A tryptophan in a surface loop was the most distinctive residue of this site on a phosphoesterase from Lachnospiraceae. Beside it ran an acidic stretch that led into a helix bearing a tyrosine and small nonpolar side chains.

The target sequence: MKILVISDTHGRHGNFDKMLEREGQPDMLIHLGDVEEGEDYIRAVMECPVYMVAGNNDFWSDLPREAEVRIAGQKVMLTHGHAYYVSMGTERLALAASAGGAQAVFYGHTHRPIVEWNSGILVANPGSLSYPRQSDRRPSYIVIEAEKDGMLRPEIRYL

The starting design, a 65-residue minibinder: DRRYRRFEAALDDLIANEPKPPAGGQFRSGPAYERWEHRYQYWQRRVQRMEEAIEERYEKMRRAQ

Backbone model:
């Protein structure tokens, strides 16, 4: 099972298209917020289930602020992260995920890709396809291979 | 082209879901009107973005012929 995790596209689809050309259609797409005007485009392009949450720039959308999905039997919390002050660190987010019984939490907002484990909880941010903020400024996303053994194998990829 | 038709269907659905102003002929003020105005402006940008995407796809199809 192949999953693409993206965030912070801010209404632009150029690098989203490049990612899909490289990766092909996945089994699931997750968007962690600040999709802005690009929601309808992404839904129309994808041939798989699409899960999106609202970012701080999606206030007037109908997107949920937080969601939960199951991947290979594991509970995964989805949030943009701004409500958990992720710019100051991920400790609040990891605690919320643990309290909710999640084995992973995916977030965005910072425009910086991260994959880390906090007390057995996977904490991952795909960065931004449109406006990366890390020093190399490369657009980024996460590919997850989800195995039948319940293992999530996340990898940060760059355009 | 299958993608082009998917874009057109998505735009049709988006247009069909145009946010309606508050009922009762409310005079252009108050929290309900302001919420509708913001949602309407956001809807307009979504429509415009999809129209642009459809035009881009149509041009790509035309050049491929």
């Amino acid at each position: 099972m192949k999953i693409l995790v993206i965030s912070d596209t801010h209404g632009r689809h150029g690098n989203f298209d490049k990612m899909l050309e490289r990766e092909g259609q996945p089994d699931m797409l997750i968007h962690l917020g600040d999709v802005e005007e690009g929601e309808d485009y992404i839904r129309a392009v994808m041939e798989c289930p699409v899960y999106m949450v609202a970012g701080n720039n999606d206030f007037w959308s109908d997107l949920p602020r937080e969601a939960e999905v199951r991947i290979a039997g594991q509970k995964v919390m989805l949030t943009h992260g701004h409500a958990y002050y992720v710019s100051m660190g991920t400790e609040r987010l990891a605690l919320a995920a643990s309290a909710g019984g999640a084995q992973a939490v995916f977030y965005g907002h910072t425009h910086r890709p991260i994959v880390e484990w906090n007390s057995g909880i996977l904490v991952a941010n795909p960065g931004s396809l449109s406006y990366p903020r890390q020093s190399d400024r490369r657009p980024s996303y996460i590919v997850i291979e989800a195995e039948k053994d319940g293992m999530l194998r996340p990898e940060i990829r760059y355009l | 082209d299958r993608r082009y038709r998917r874009f057109e269907a998505a735009l049709d659905d988006l247009i069909a879901n145009e946010p309606k102003p508050p009922a009762g002929g409310q005079f252009r003020s108050g929290p309900a009107y302001e919420r509708w105005e913001h949602r309407y402006q956001y809807w307009q940008r979504r429509v415009q973005r999809m129209e642009e995407a459809i035009e881009e796809r149509y041009e790509k199809m035309r050049r491929a012929q």

The binder's second helix reached from target W60, past E36, E37 and D40, to Y41 and H13, while its first helix lay against target D40, Y41, A44 and V45. All structures and outcomes here were computed, so they describe predicted interface quality with no experiment behind them. Each mutant was built on the current lead, initially the starting design, and every replacement was in the binder.

The first mutant combined Y42S and R46Y in the second helix. Y42 had rested against target E36, W60 and S61 and hydrogen-bonded to the E36 backbone, while R46 had formed a salt bridge with target D40. The predicted effect was strongly unfavorable. No reliable binding mode emerged, perhaps because a broad ring and a charge pair were lost together.

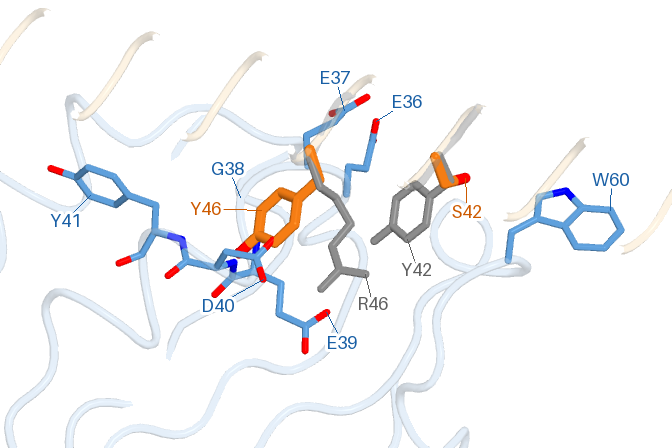
Y42S and R46Y overlaid on the earlier pose near target E36, D40 and W60, with old side chains gray, new ones orange and target residues blue. Throughout, dashed lines are the polar contacts of just the one model drawn; the description keeps to bonds found in a majority of the models.

M50R replaced a second-helix methionine that lay against target D40 and Y41. Of the two designs, the current lead was by far the better predicted binder. The mutant could not be placed with confidence; despite the nearby acid, this spot probably needed a nonpolar side chain.

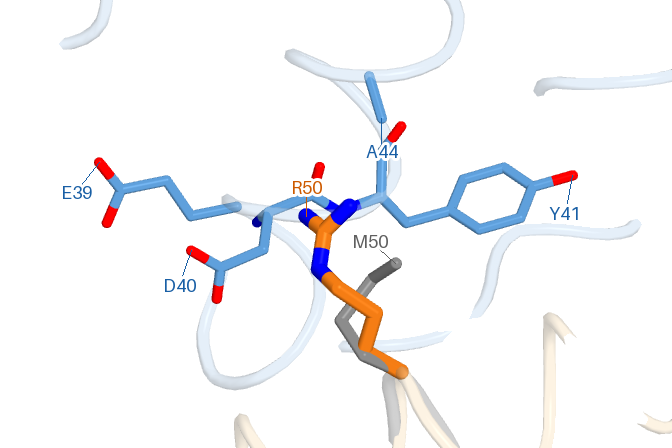
M50R overlaid on the earlier pose near target D40 and Y41.

R39K and R49Q came together in the second helix. R39 had touched target W60, hydrogen-bonded to its backbone and paired with D62; R49 had touched target E37 and hydrogen-bonded to the G11 backbone. According to the prediction, the pair made the binder better at holding the target, and this mutant became the current lead. K39 kept the W60 packing and the salt bridge, though not the hydrogen bond in this model, and Q49 kept both of arginine's contacts. The contacts did not explain the gain, and neither replacement could be credited alone.

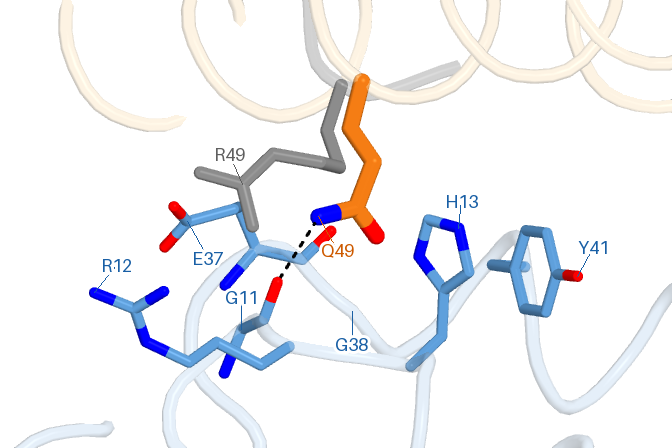
R49Q beside target G11, E37 and G38.

R6V altered a first-helix arginine that hydrogen-bonded to the backbone of target A44 and M46. The replacement was predicted to be highly unfavorable. Valine merely touched A44, while binder R3 took over the hydrogen bonds and binder R45 paired with target E37. Those substitutes apparently could not make up for a long hydrogen-bond donor at position 6.

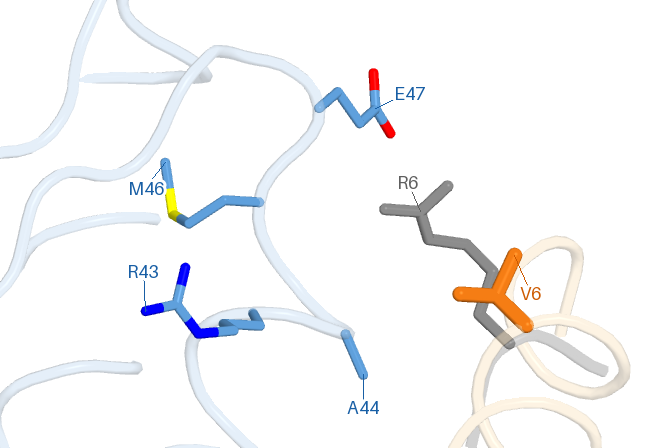
R6V beside target A44 and M46.

Y42I changed only the tyrosine that lay across target E36, W60 and S61. Between this mutant and the current lead, the prediction heavily favored the lead. No convincing complex formed, which suggested that a short, branched side chain could not cover the same surface.

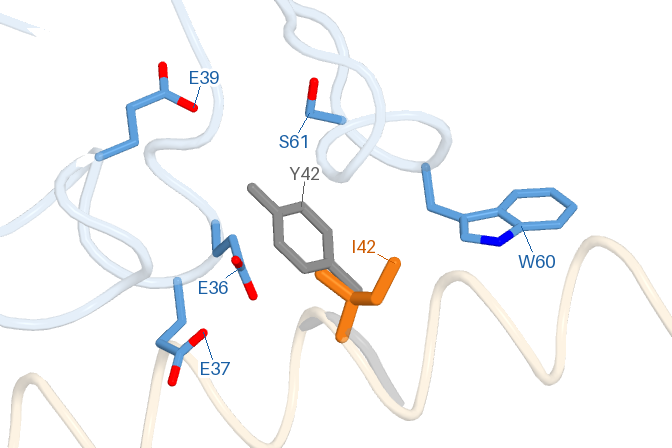
Y42I overlaid on the earlier pose near target E36, W60 and S61.

The next mutant carried F7Y and K39E. F7, in the first helix, had nestled against target Y41, A44 and V45, and K39 had touched target W60 and paired with D62. The binder was predicted to hold the target much less well, and its position became uncertain. A hydroxyl on a nonpolar patch or an acid facing D62 could each have been responsible.

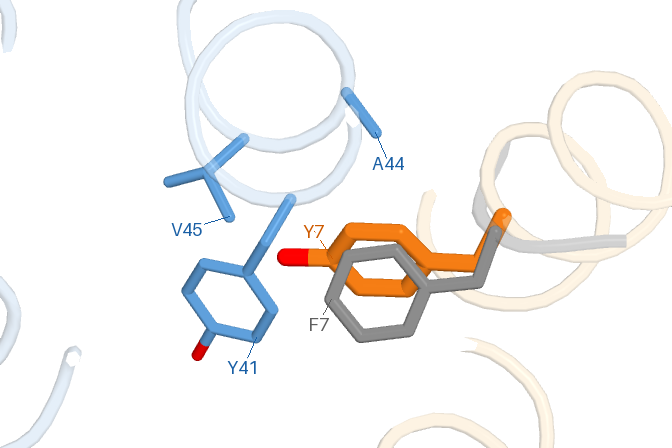
F7Y overlaid on the earlier pose near target Y41, A44 and V45.

F7L and R46N changed that same phenylalanine along with the arginine that touched target E37 and paired with D40. The computed effect was sharply unfavorable. L7 reached only Y41, and N46 kept the E37 contact without the salt bridge. Binder Y42 left target W60 and gained a hydrogen bond to target E39, while binder R3 and E56 engaged target D17 and H13. The lost charge pair was a plausible cause, though this mutant alone could not show it.

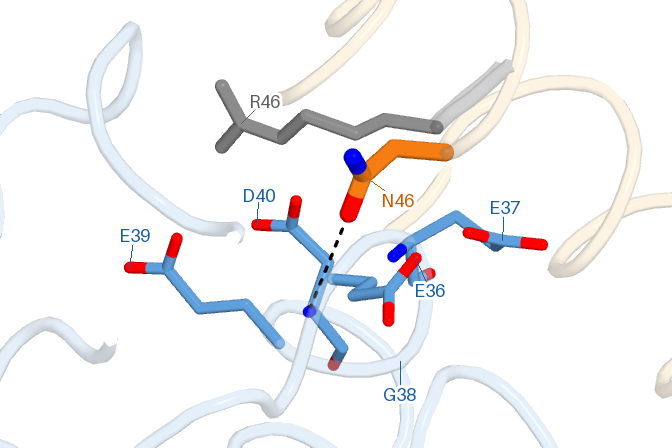
R46N beside target E37 and D40.

F7W put a larger ring where phenylalanine met target Y41, A44 and V45. Of the two, the current lead was the far better binder in the model. The mutant found no dependable placement, possibly because the indole was too bulky for the space between the helices.

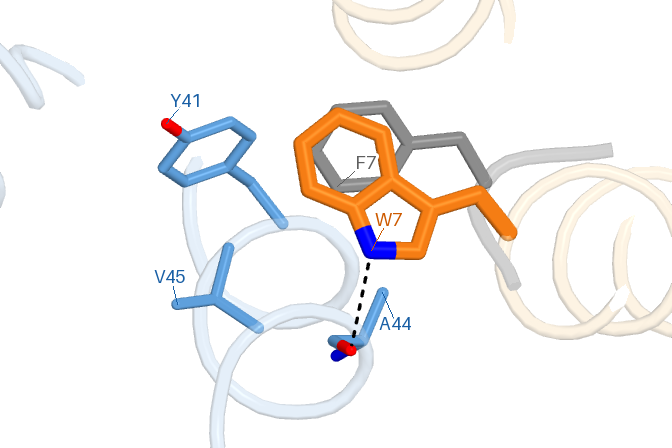
F7W beside target Y41, A44 and V45.

F7H offered the same target patch a smaller, polar ring in place of phenylalanine. The prediction had the binder holding on far more poorly, with no settled orientation. Size alone could not account for this; burying histidine's nitrogens was probably costly.

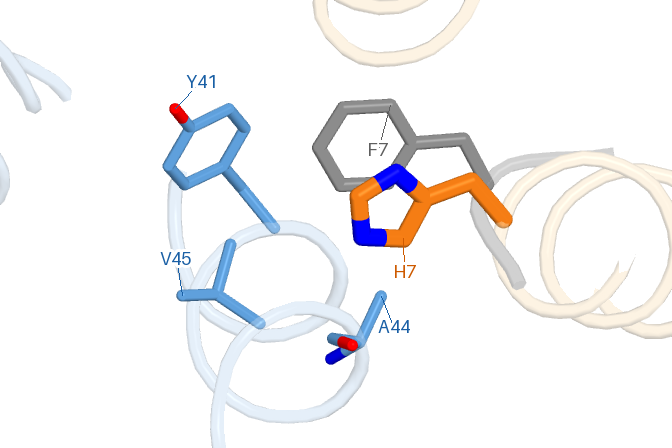
F7H overlaid on the earlier pose near target Y41, A44 and V45.

F7L was then made by itself, again removing the ring from target Y41, A44 and V45. The predicted effect was favorable, and this mutant became the current lead. Leucine touched only Y41, but binder Q49 gained a hydrogen bond to the target G38 backbone and binder E56 one to target H13. A compact nonpolar side chain may have let the second helix settle more closely. The result also pointed to R46N as the liability in the earlier pairing.

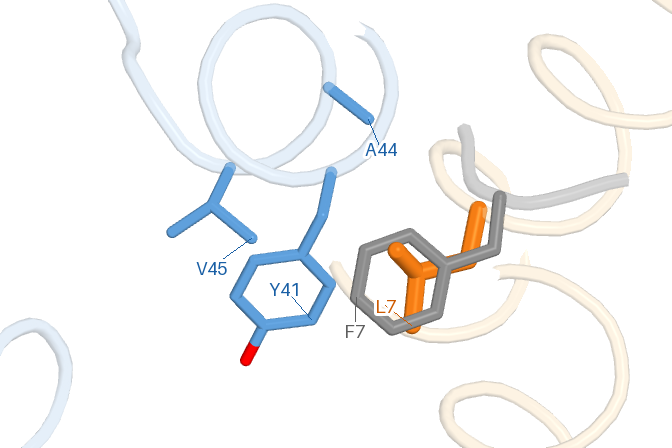
F7L beside target Y41, A44 and V45.

D12A and Q49R were tried together. D12, in the first helix, had no lasting contact with the target, whereas Q49 touched target E37 and hydrogen-bonded to the G11 and G38 backbone. Neither mutant nor current lead was clearly the better predicted binder, so the lead stayed. A12 made no steady contact either, and R49 traded the G38 bond for a salt bridge with E37, perhaps an even exchange.

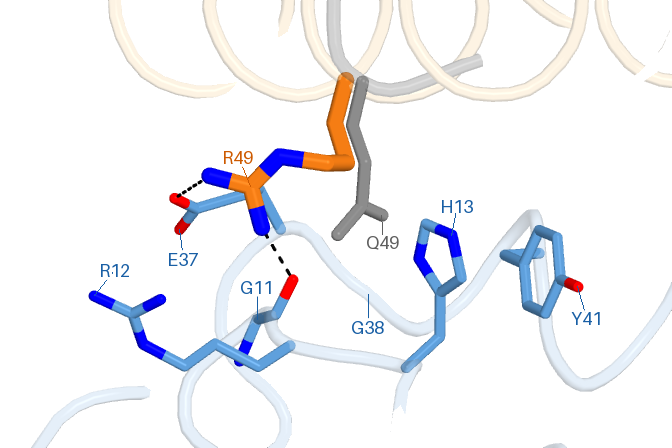
Q49R beside target G11, E37 and G38.

Q49R alone replaced the glutamine at target G11, E37 and G38. According to the prediction, the binder held the target about as well as before, and the lead was kept. Arginine retained the G11 bond and E37 packing, this time with no salt bridge and again without the G38 bond. Either side chain seemed able to supply what mattered, a donor for the G11 backbone.

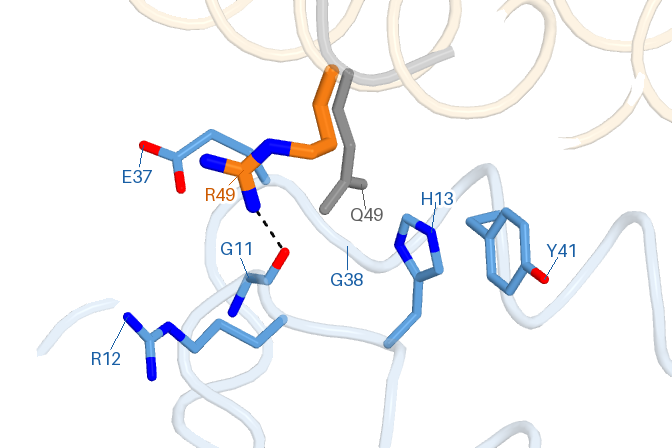
The single replacement Q49R beside target G11, E37 and G38.

L14F enlarged a first-helix leucine that leaned on target D40. The modelled effect was severely unfavorable. No trustworthy arrangement was found, and the rigid ring may have crowded either D40 or the binder's own core.

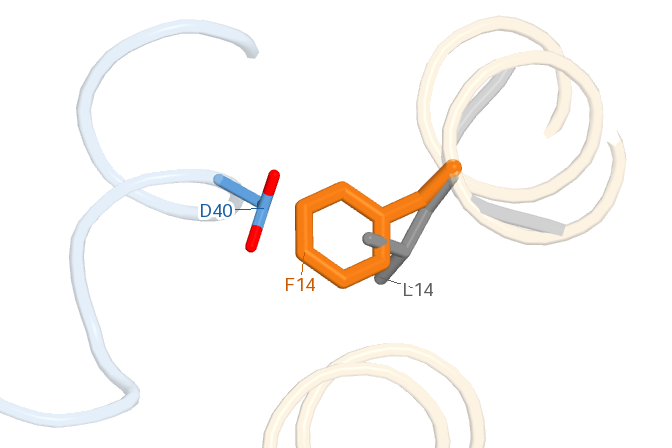
L14F overlaid on the earlier pose near target D40.

R35F and R57Q both lay in the second helix, where R35 rested on target W60 and R57 made no consistent contact. The prediction favored neither this mutant nor the current lead, which remained in place. F35 also rested on W60, binder K39 picked up packing there, and Q57 stayed unengaged. The tryptophan seemed to accept a ring as readily as an arginine.

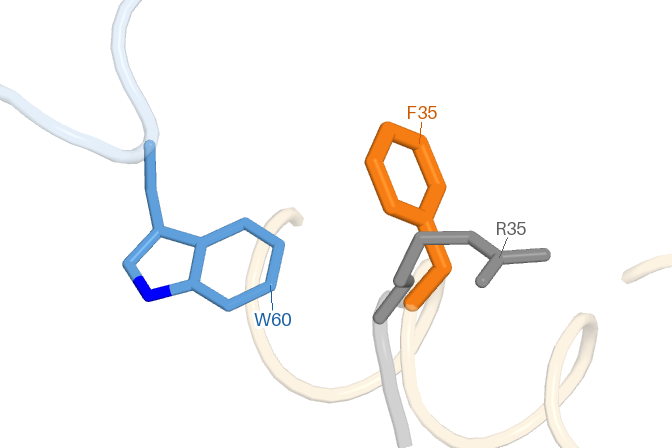
R35F beside target W60.

R2M removed an arginine at the start of the first helix that paired with target E47. Predicted binding was essentially unchanged, and the replacement was not kept. Methionine made no regular contact, so this peripheral salt bridge was probably worth little, as is common for charge pairs exposed to water.

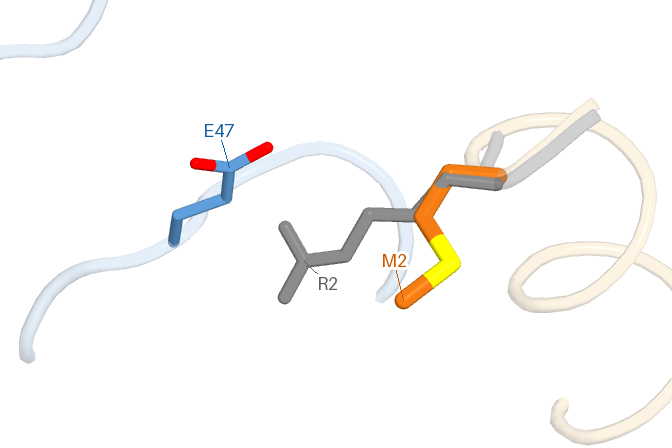
R2M beside target E47.

Y42L returned to the tyrosine spanning target E36, W60 and S61. The computed effect was very unfavorable, with no well-defined complex. Like isoleucine, leucine offered nonpolar bulk without a flat ring or a hydroxyl, and one or both of those features were likely needed.

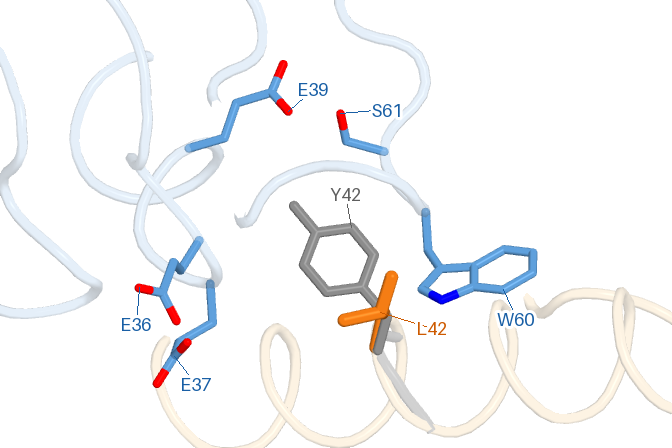
Y42L overlaid on the earlier pose near target E36, W60 and S61.

R46E and Q49M changed the arginine at target E37 and D40 and the glutamine at target G11, E37 and G38. Of the two designs, the current lead was predicted to bind far better. The mutant could not be positioned reliably. Glutamate would face an acidic surface and methionine could donate no side-chain hydrogen bond, but their effects were not separated.

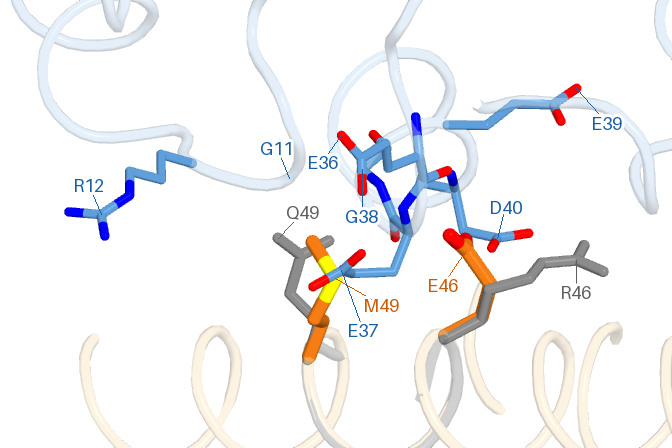
R46E and Q49M overlaid on the earlier pose near target G11, E37 and D40.

M50I and A53L altered neighbors on the second helix, both touching target Y41, with M50 also on D40. The prediction made the binder much worse at holding the target and gave it no credible placement. Isoleucine's branching, leucine's extra bulk or both may have spoiled the close fit around Y41.

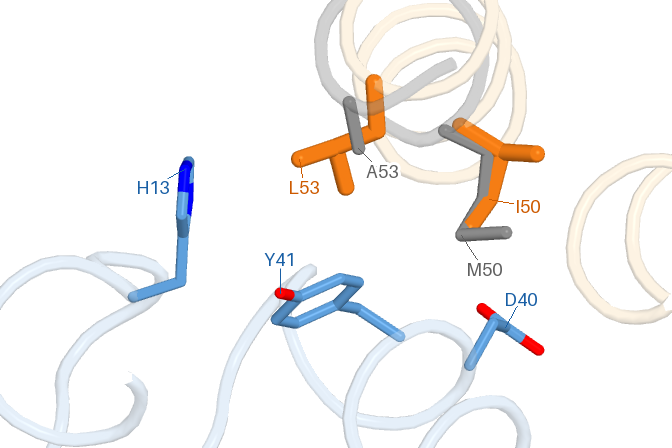
M50I and A53L beside target H13, D40 and Y41.

E56V replaced the second-helix glutamate that hydrogen-bonded to target H13. The predicted effect was unfavorable. Valine made no persistent contact, suggesting that this bond helped secure the edge of the interface.

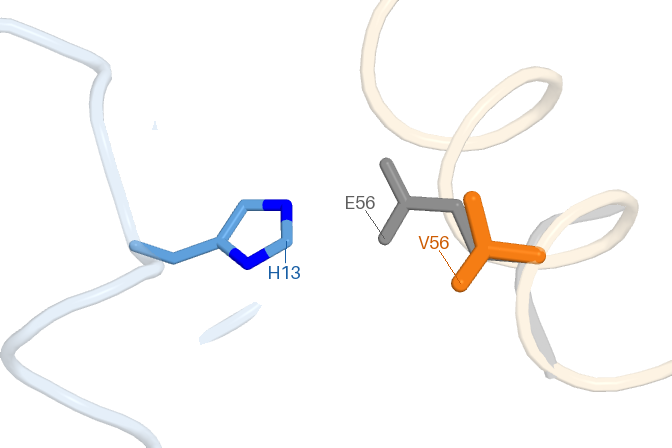
E56V beside target H13.

The best design overall carried R39K, R49Q and F7L. It was predicted to bind far better than the starting design, with a confidently modelled interface.

Its sequence: DRRYRRLEAALDDLIANEPKPPAGGQFRSGPAYERWEHKYQYWQRRVQQMEEAIEERYEKMRRAQ

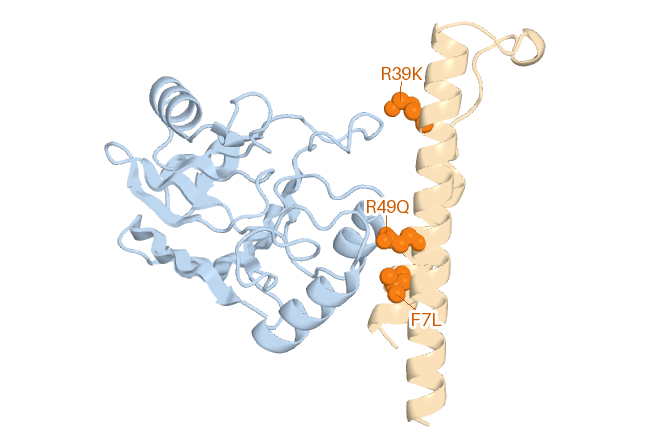
The whole final complex, with the target pale blue, the binder pale orange and side chains that differ from the start as orange spheres.

For this target, the predictions favored a tyrosine at binder position 42, covering target E36, W60 and S61. Around target D40 and Y41 they favored a snug nonpolar surface, with leucines at 7 and 14, methionine at 50 and alanine at 53. Positive side chains at 39 and 46 suited target D62 and D40, although replacements there were only tested in pairs. Hydrogen bonds completed the interface, from binder R6 to the target A44 and M46 backbone, from glutamine or arginine at 49 to target G11, and between binder E56 and target H13. Binder positions 2, 12, 35 and 57 tolerated the replacements tried.

The predictions argued against aliphatic side chains at 42, bulky or polar rings at 7, phenylalanine at 14, arginine at 50, and valine at 6 or 56. More tentatively, they also disfavored acids facing the target's own acidic residues.